The starting design was an antibody Fv directed at a cupin domain-containing protein from Sphingomonadales.

Target sequence: MARDVYDLETCPLHLGLGAQALVQPPFTGMEWYESYAARTAKDGAEGRLVTIHRFSESWDSWEMHPLGDEVVLCLSGAITLHQENADGSTSVVTLGPHEYAVNPPGTWHTADVAGEAAVLFITAGAGTEHRPRKAAEA

Starting design: VH: QVQLVQSGAEVKKPGSSVKVSCKASGYTFSLKLLHWVRQAPGQGLEWMGIIFIRLDWTYYNQRFKGRVTITADESTSTAYMELSSLRSEDTAVYYCARMDIFFYKETYWGQGTLVTVSS VL: DIVMTQTPLSLSVTPGQPASISCRSSQSLAFGRLGNLLHWYLQKPGQSPQLLIYKVSNRASGVPDRFSGSGSGTDFTLKISRVEAEDVGVYYCMQDFQLPLTFGQGTKLEIK

The predicted pose of the binder on its target:
């Protein structure tokens, strides 16, 4: 039997308990996350969501994932990741193709993009929080 | 090149149904979302629903729930939108569209299909 | 549903002059790292809609740099720095922050 092929940019992938890889319905916006959480509730904090997102401009918000690591892997272009350290300073790393970094649990992070970038994320996303980013990063 | 080619104009009576086809080419049909949007004469754009063919997954605008059915035939790369219980206010141009907005890609629209519902 | 409100609903512009169109959403369209999920379409007379600007400020392929977008949260603006005859049509803002997708009422641009 031939196996179906999917486009990760359209259908995210859930890595669930029992070493499962579960194709998700198309990502259609904010409501998708609520239904995803319900569909995958049995996997608790151990489930991981695999996504690709494209960026053509710097982020205007910070994010934080409290319950697990996030892998940020650059697929094309370049992305500059800013990670907030416990002492209030910021670590800055620029990722080119095939390079990756990890956002540990509780780490506020944001990014700059000068041109375009395609980035793969592997995220334990339960409890994700956001906060605004100031244009000048004062 | 991506193309979306729709079936021809139709004239329908109130209470009947219409089924508009949209044939896709130039991309892998089953791996992308396809949207349906309509536009009444002199009016704005109104989103009707979407299908993801590989999973036979659909989502409809609540305004049309119960009257709209979106289907597809992967073997012919053709999507269909059927609207039932037609009323005069359903007179519109109906478009299929591939809107890859989340993915920063270009959009592609069919040429539109005029459906006229005359009382 | 997210309501999208455009102003003005029509514009008549002398060629070479600027134009500005406002779009307001009934709730924030800020989607974390994905930015603000607000897009602009142009429908030229007798044609299907075409994407002009995606995610507030990014020009679609082939769109001249006289088109620019700005804004965040609930307030967004499309600007044309120097209107040309080919810019005639109806401009729509649209959100895909959540389903159902919704469009603004449209702004008809004409040359005077």
């Amino acid at each position: 039997m031939a196996r179906d092929v999917y486009d990760l940019e359209t259908c995210p992938l859930h890595l669930g308990l029992g070493a499962q890889a579960l194709v998700q319905p198309p990502f259609t916006g904010m409501e998708w996350y609520e239904s995803y959480a319900a569909r995958t509730a049995k996997d608790g904090a151990e489930g991981r969501l695999v996504t690709i997102h494209r960026f053509s401009e710097s982020w205007d918000s910070w994010e934080m994932h409290p319950l697990g690591d996030e892998v940020v892997l650059c697929l094309s272009g370049a992305i500059t990741l800013h990670q907030e350290n416990a002492d209030g300073s910021t670590s800055v790393v620029t990722l080119g193709p095939h390079e990756y970094a990890v956002n540990p649990p509780g780490t506020w992070h944001t990014a700059d993009v000068a041109g375009e970038a395609a980035v793969l994320f592997i995220t334990a996303g339960a409890g994700t929080e956001h906060r605004p980013r100031k244009a000048a990063e004062a | 090149q991506v193309q979306l080619v729709q079936s021809g104009a139709e004239v329908k009576k109130p209470g009947s149904s219409v089924k508009v086809s949209c044939k896709a080419s130039g991309y892998t049909f089953s791996l992308k979302l396809l949207h349906w949007v309509r536009q009444a004469p002199g009016q704005g754009l109104e989103w009707m629903g979407i299908i993801f063919i590989r999973l036979d997954w659909t989502y409809y605008n609540q305004r049309f729930k119960g009257r709209v059915t979106i289907t597809a035939d992967e073997s012919t790369s053709t999507a269909y939108m059927e609207l039932s219980s037609l009323r005069s206010e359903d007179t519109a141009v109906y478009y299929c569209a591939r809107m890859d907005i989340f993915f920063y890609k270009e959009t592609y629209w069919g040429q539109g299909t005029l459906v006229t519902v005359s009382s | 549903d997210i309501v999208m409100t455009q102003t003005p609903l029509s514009l008549s512009v002398t060629p070479g002059q600027p134009a500005s169109i406002s779009c307001r959403s009934s709730q924030s369209l800020a989607f974390g790292r994905l930015g603000n999920l607000l897009h602009w379409y142009l429908q030229k007379p007798g044609q299907s809609p075409q994407l002009l600007i995606y995610k507030v400020s990014n020009r679609a392929s082939g769109v001249p740099d006289r088109f620019s977008g700005s804004g965040s949260g609930t307030d967004f603006t499309l600007k044309i720095s120097r209107v040309e005859a080919e810019d005639v049509g109806v401009y729509y803002c649209m959100q895909d922050f959540q389903l159902p997708l919704t469009f603004g009422q449209g702004t008809k641009l004409e040359i005077k």

No experiment stood behind the structures or outcomes; all were predictions. Numbering ran sequentially along each chain. Residues marked heavy or light belonged to the antibody, and all others to the target.

The heavy chain lay across two target loops, Asp4 to Cys11 and Pro25 to Gly29. The light chain covered Met30 and Tyr33, while light Arg33 reached among aromatic side chains to pair with Glu63 and Glu70. This Fv was the first working design.

## Design 1

Heavy L31Y replaced a leucine resting on Val5 and Tyr6, and heavy Y104N a tyrosine without steady contact. The pair left predicted affinity about as it was and was not kept. Heavy Tyr31 hydrogen-bonded to the Val5 backbone but left Tyr6, perhaps an even trade, while heavy Asn104 only grazed Glu9.

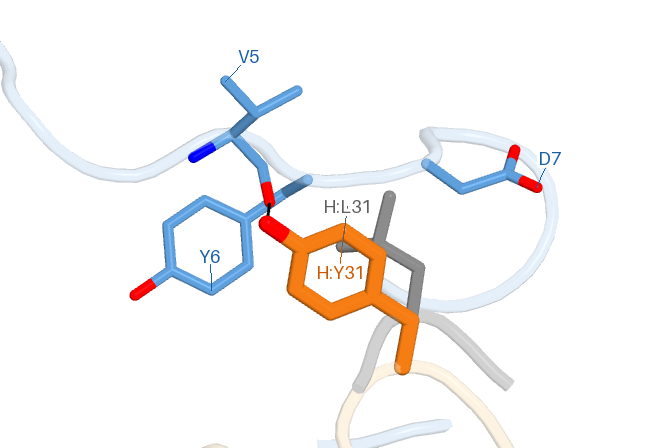
Heavy L31Y beside Val5, Tyr6 and Asp7, with the old side chain gray, the new orange and the target blue. Throughout, dashed lines are the polar contacts of just the one model drawn; a bond that most other predictions lack is treated as absent in the text.

## Design 2

Heavy R54Q altered an arginine touching Asp4, Val5 and Tyr6, and light G32D a glycine whose backbone bonded to Ser61. This set was predicted to underperform the working design. Heavy Gln54 lost Asp4, and light Asp32 sat near Glu63, where like charges probably repelled.

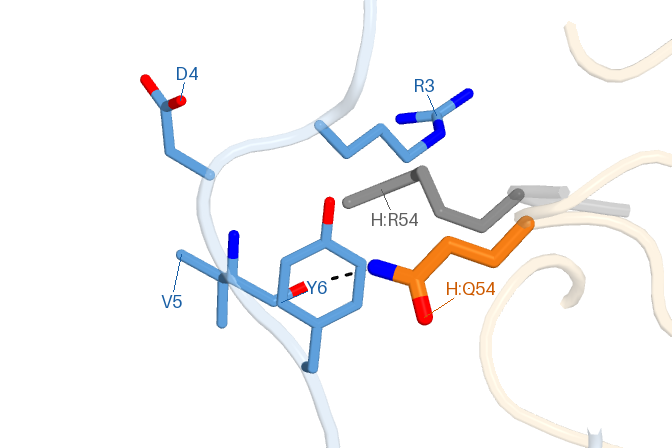
Heavy R54Q beside Asp4, Val5 and Tyr6.

## Design 3

Heavy F102N and F103N removed rings lying against Phe27 to Gly29 and against Glu9, respectively. Predicted affinity improved, and this became the working design. Heavy Asn102 hydrogen-bonded to His53 and the Glu9 backbone, heavy Asn103 met target Arg54, and heavy Ile101 took over Phe27. Small amides apparently satisfied polar groups that the rings could not.

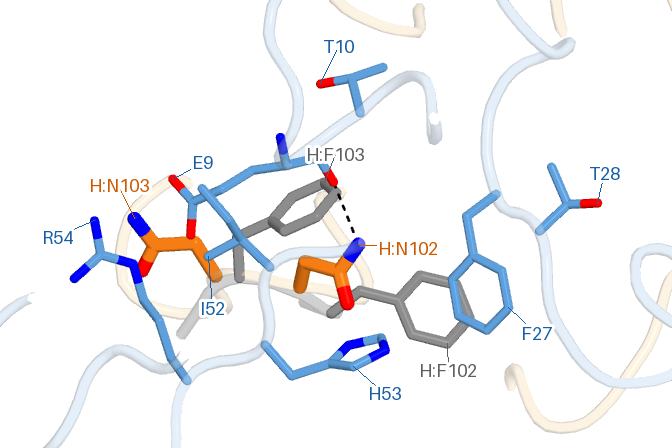
Heavy F102N and F103N among target Glu9, Phe27, His53 and Arg54.

## Design 4

Heavy K32H changed the lysine paired with Asp7, and heavy L33V shortened a leucine on Pro26. The result was a looser predicted partner, and it was dropped. Heavy Val33 still reached Pro26, but heavy His32, shorter and mostly uncharged, lost the salt bridge, which was the likelier cost.

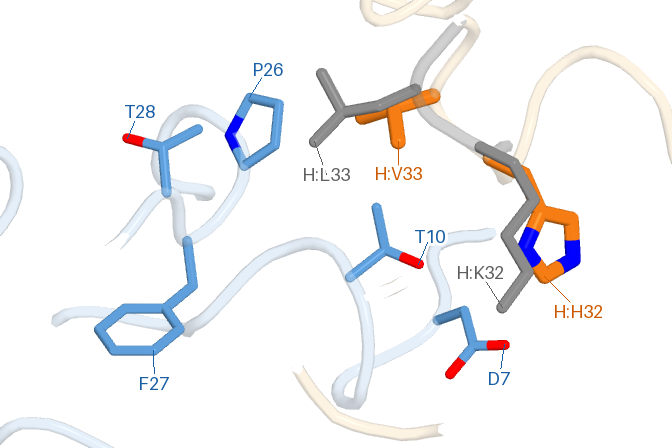
Heavy K32H and L33V near Asp7, Thr10 and Pro26.

## Design 5

Heavy R54F replaced the arginine on Val5 and Tyr6, and light L99Y a leucine on Thr28 and Glu31. Together they made modelled binding much weaker. Heavy Phe54 moved to Arg3, giving up the hydrogen bond to Val5, and light Tyr99 lost its backbone bond to Glu31. Either loss could have mattered.

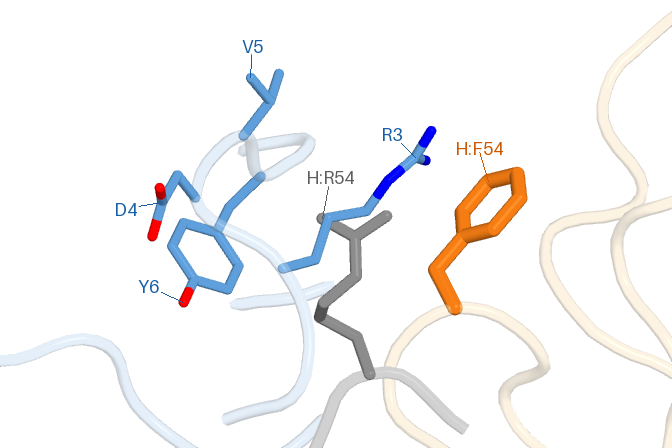
Heavy R54F beside Arg3, Val5 and Tyr6.

## Design 6

Heavy N103G removed the side chain on target Arg54, while light L99F enlarged the leucine on Thr28 and Glu31. The pair greatly weakened predicted affinity. Heavy Gly103 made no lasting contact, and the Asp7 salt bridge disappeared. Light Phe99 kept both neighbours but lost the backbone bond to Glu31, suggesting that a ring fitted poorly.

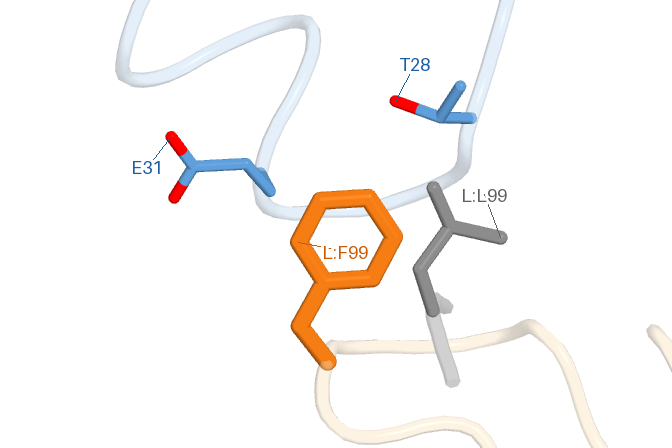
Light L99F beside Thr28 and Glu31.

## Design 7

Light F31N replaced a ring touching Phe27, Gly29, Met30 and Tyr33, and light N36H an asparagine bonded to Asp60. In the prediction, this set fell below the working design. Light His36 preserved the bond, but light Asn31 retained only Met30, probably being too small and polar for this hydrophobic patch.

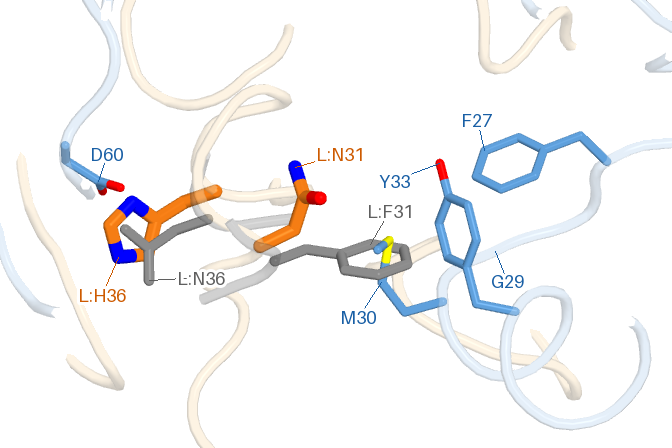
Light F31N and N36H with Phe27, Met30, Tyr33 and Asp60.

## Design 8

Heavy L55Y changed a leucine on Tyr6, and heavy N102L the asparagine bonded to Glu9 and His53. Computed affinity worsened sharply. Heavy Tyr55 shifted to Val23, Gln24 and Pro25, while heavy Leu102 rested on Phe27. A leucine side chain cannot hydrogen-bond, which plausibly explained part of the decline.

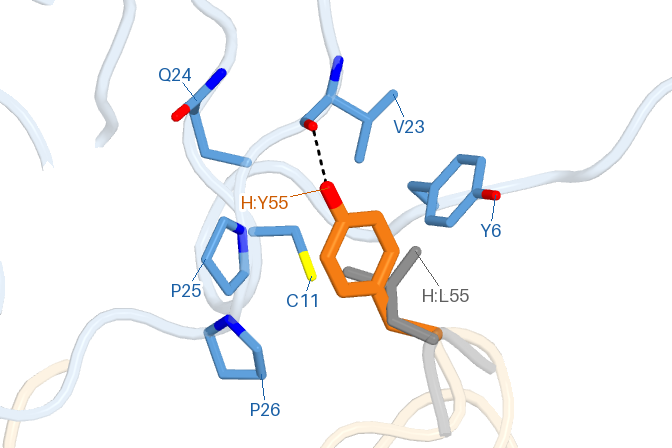
Heavy L55Y with Tyr6, Val23, Gln24 and Pro25.

## Design 9

Heavy N102W replaced the same asparagine, and light Q98A trimmed a glutamine that skimmed Thr28, Met30 and Glu31. So altered, the antibody was expected to bind more loosely. Heavy Trp102 lay against Glu9, Phe27 and His53, but this packing apparently did not repay the lost hydrogen bonds.

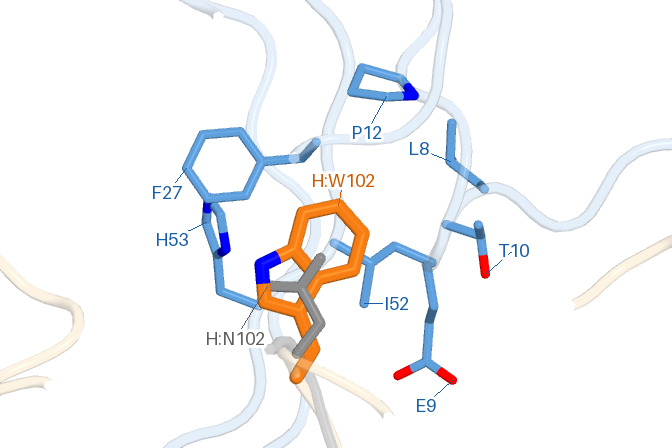
Heavy N102W among Glu9, Phe27 and His53.

## Design 10

Light R33M removed the charge paired with Glu63 and Glu70, and light S57G a serine then just brushing Glu57. They made predicted binding scarcely different and were not kept. Light Met33 retained Phe55, Trp59 and Phe121 and added His53. Nonpolar packing may have offset the salt bridges, whose formation costs water of hydration.

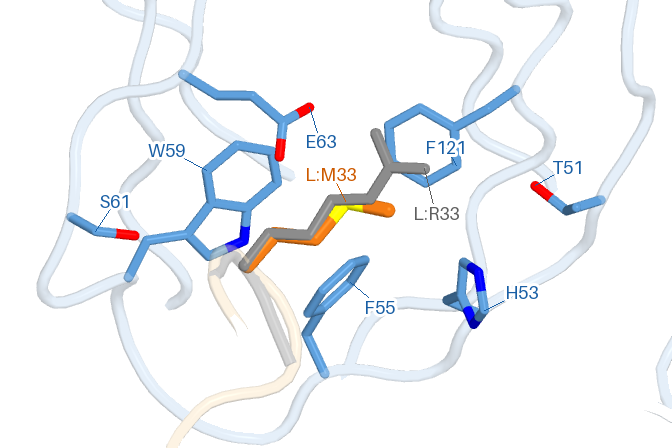
Light R33M among His53, Phe55, Trp59, Glu63 and Phe121.

## Design 11

Light L99Q changed only the leucine on Thr28 and Glu31. It left computed affinity essentially as before, so leucine stayed. Glutamine gave up Thr28 but, unlike either aromatic replacement, preserved the backbone bond to Glu31, which therefore seemed the more important contact.

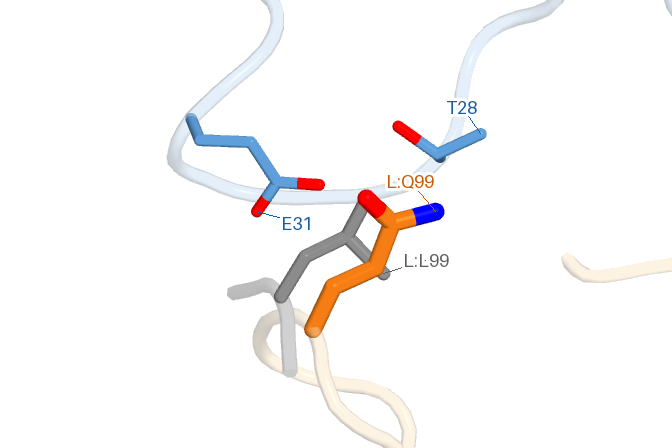
Light L99Q beside Thr28 and Glu31.

## Design 12

Light D96Y replaced an aspartate at the fringe of Thr28 and Gly29. It roughly matched the working design in predicted binding and was set aside. The tyrosine settled on Thr28 while heavy Trp57 lost Pro25, possibly cancelling any gain.

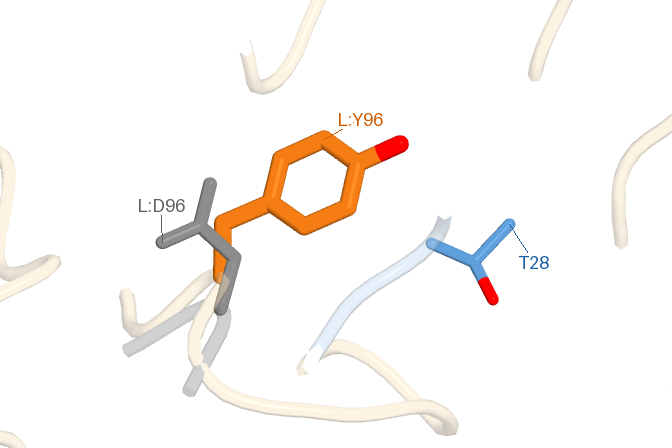
Light D96Y beside Thr28.

## Design 13

Heavy F52I removed a ring on Thr10, Cys11 and Pro26, and light N36F the amide bonded to Asp60. Predicted affinity fell steeply. The complex could not be modelled reliably, so contacts offered no explanation and neither substitution could be singled out.

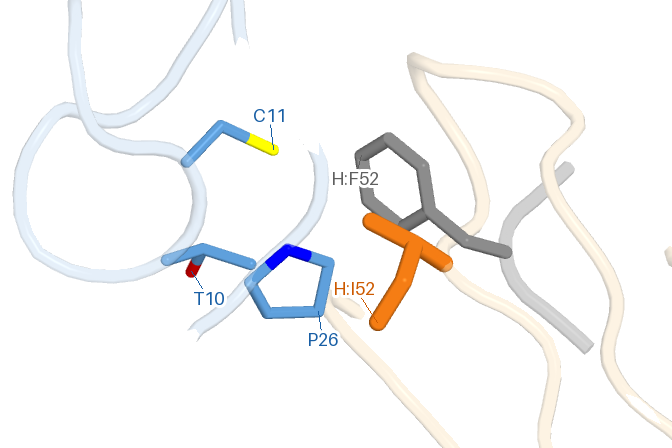
Heavy F52I with Thr10, Cys11 and Pro26.

## Design 14

Light G35R added a side chain where glycine had no stable contact. It gave the target a looser predicted partner. The arginine formed a salt bridge with Asp60, but heavy Asn102 lost His53, heavy Asn103 lost target Arg54, and light Phe31 lost Phe27. The new pairing may have pulled the wider interface out of register.

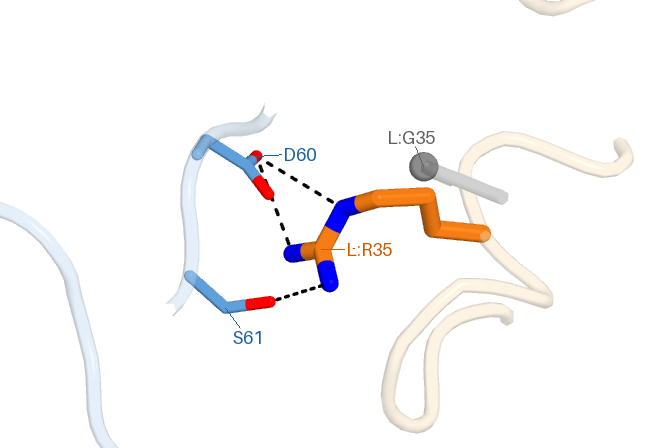
Light G35R beside Asp60 and Ser61.

## Design 15

Light F31L replaced the ring on Phe27, Gly29, Met30 and Tyr33. It made predicted binding stronger and entered the working design. Leucine kept all but Phe27, which heavy Ile101 had been covering since Design 3. A smaller hydrophobic residue perhaps fitted more easily, although the contacts alone did not explain the gain.

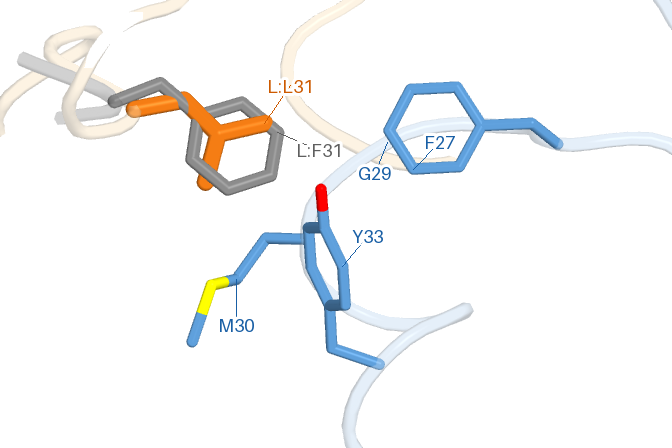
Light F31L among Phe27, Gly29, Met30 and Tyr33.

## Design 16

Light L31I exchanged that leucine, on Gly29, Met30 and Tyr33, for its isomer. Expected affinity stayed about level, and leucine was retained. Isoleucine met the same residues, suggesting that the position of the branch mattered little.

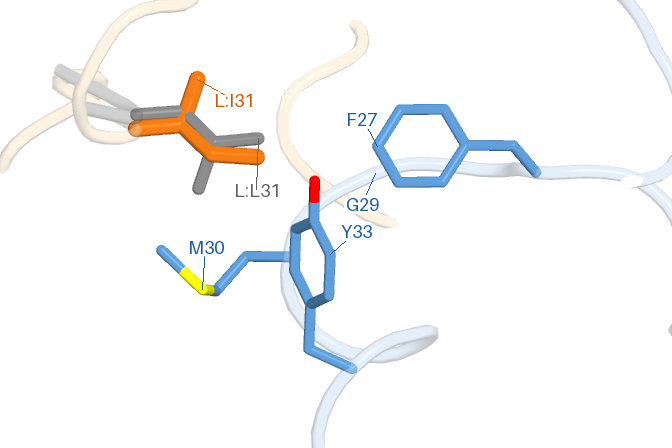
Light L31I beside Gly29, Met30 and Tyr33.

## Design 17

Heavy F52H changed the ring on Thr10, Cys11 and Pro26, and light L101Y a leucine with no consistent contact. The set was predicted to outperform the working design and replaced it. Heavy His52 kept Cys11 and Pro26, heavy Leu33 picked up Thr10, and light Tyr101 hydrogen-bonded to the Thr28 backbone. Tyrosine's longer reach plausibly helped, though neither substitution was tested alone.

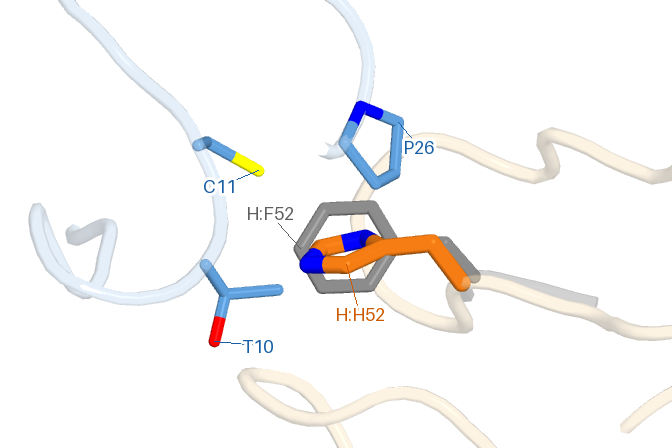
Heavy F52H beside Thr10, Cys11 and Pro26.

## The resulting interface

Design 17 was the best overall, with far better predicted binding than the start. It carried heavy F52H, F102N and F103N with light F31L and L101Y.

Final design: VH: QVQLVQSGAEVKKPGSSVKVSCKASGYTFSLKLLHWVRQAPGQGLEWMGIIHIRLDWTYYNQRFKGRVTITADESTSTAYMELSSLRSEDTAVYYCARMDINNYKETYWGQGTLVTVSS VL: DIVMTQTPLSLSVTPGQPASISCRSSQSLALGRLGNLLHWYLQKPGQSPQLLIYKVSNRASGVPDRFSGSGSGTDFTLKISRVEAEDVGVYYCMQDFQLPYTFGQGTKLEIK

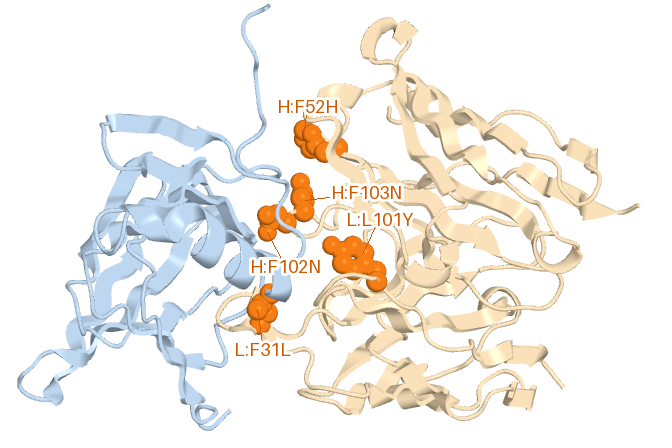
The final complex, with the target pale blue, the antibody pale orange and the substituted side chains as orange spheres.

The predictions favored small polar side chains at heavy 102 and 103, with an amide bridging His53 and the Glu9 backbone. They also favored a medium aliphatic residue at light 31, against Met30 and Tyr33, and the combination of histidine at heavy 52 with tyrosine at light 101. Light 33 accepted a long side chain, charged or neutral, among the target's aromatics.

Paired substitutions suggested preserving heavy Lys32 against Asp7, heavy Arg54 along Val5 and Tyr6, and the backbone bond from light 99 to Glu31. With the same caution, the predictions argued against hydrophobic bulk at heavy 102, rings at light 99, a small polar residue at light 31 and an acid near Glu63. Arginine at light 35 was disfavored on its own, its added salt bridge coming at the expense of existing contacts.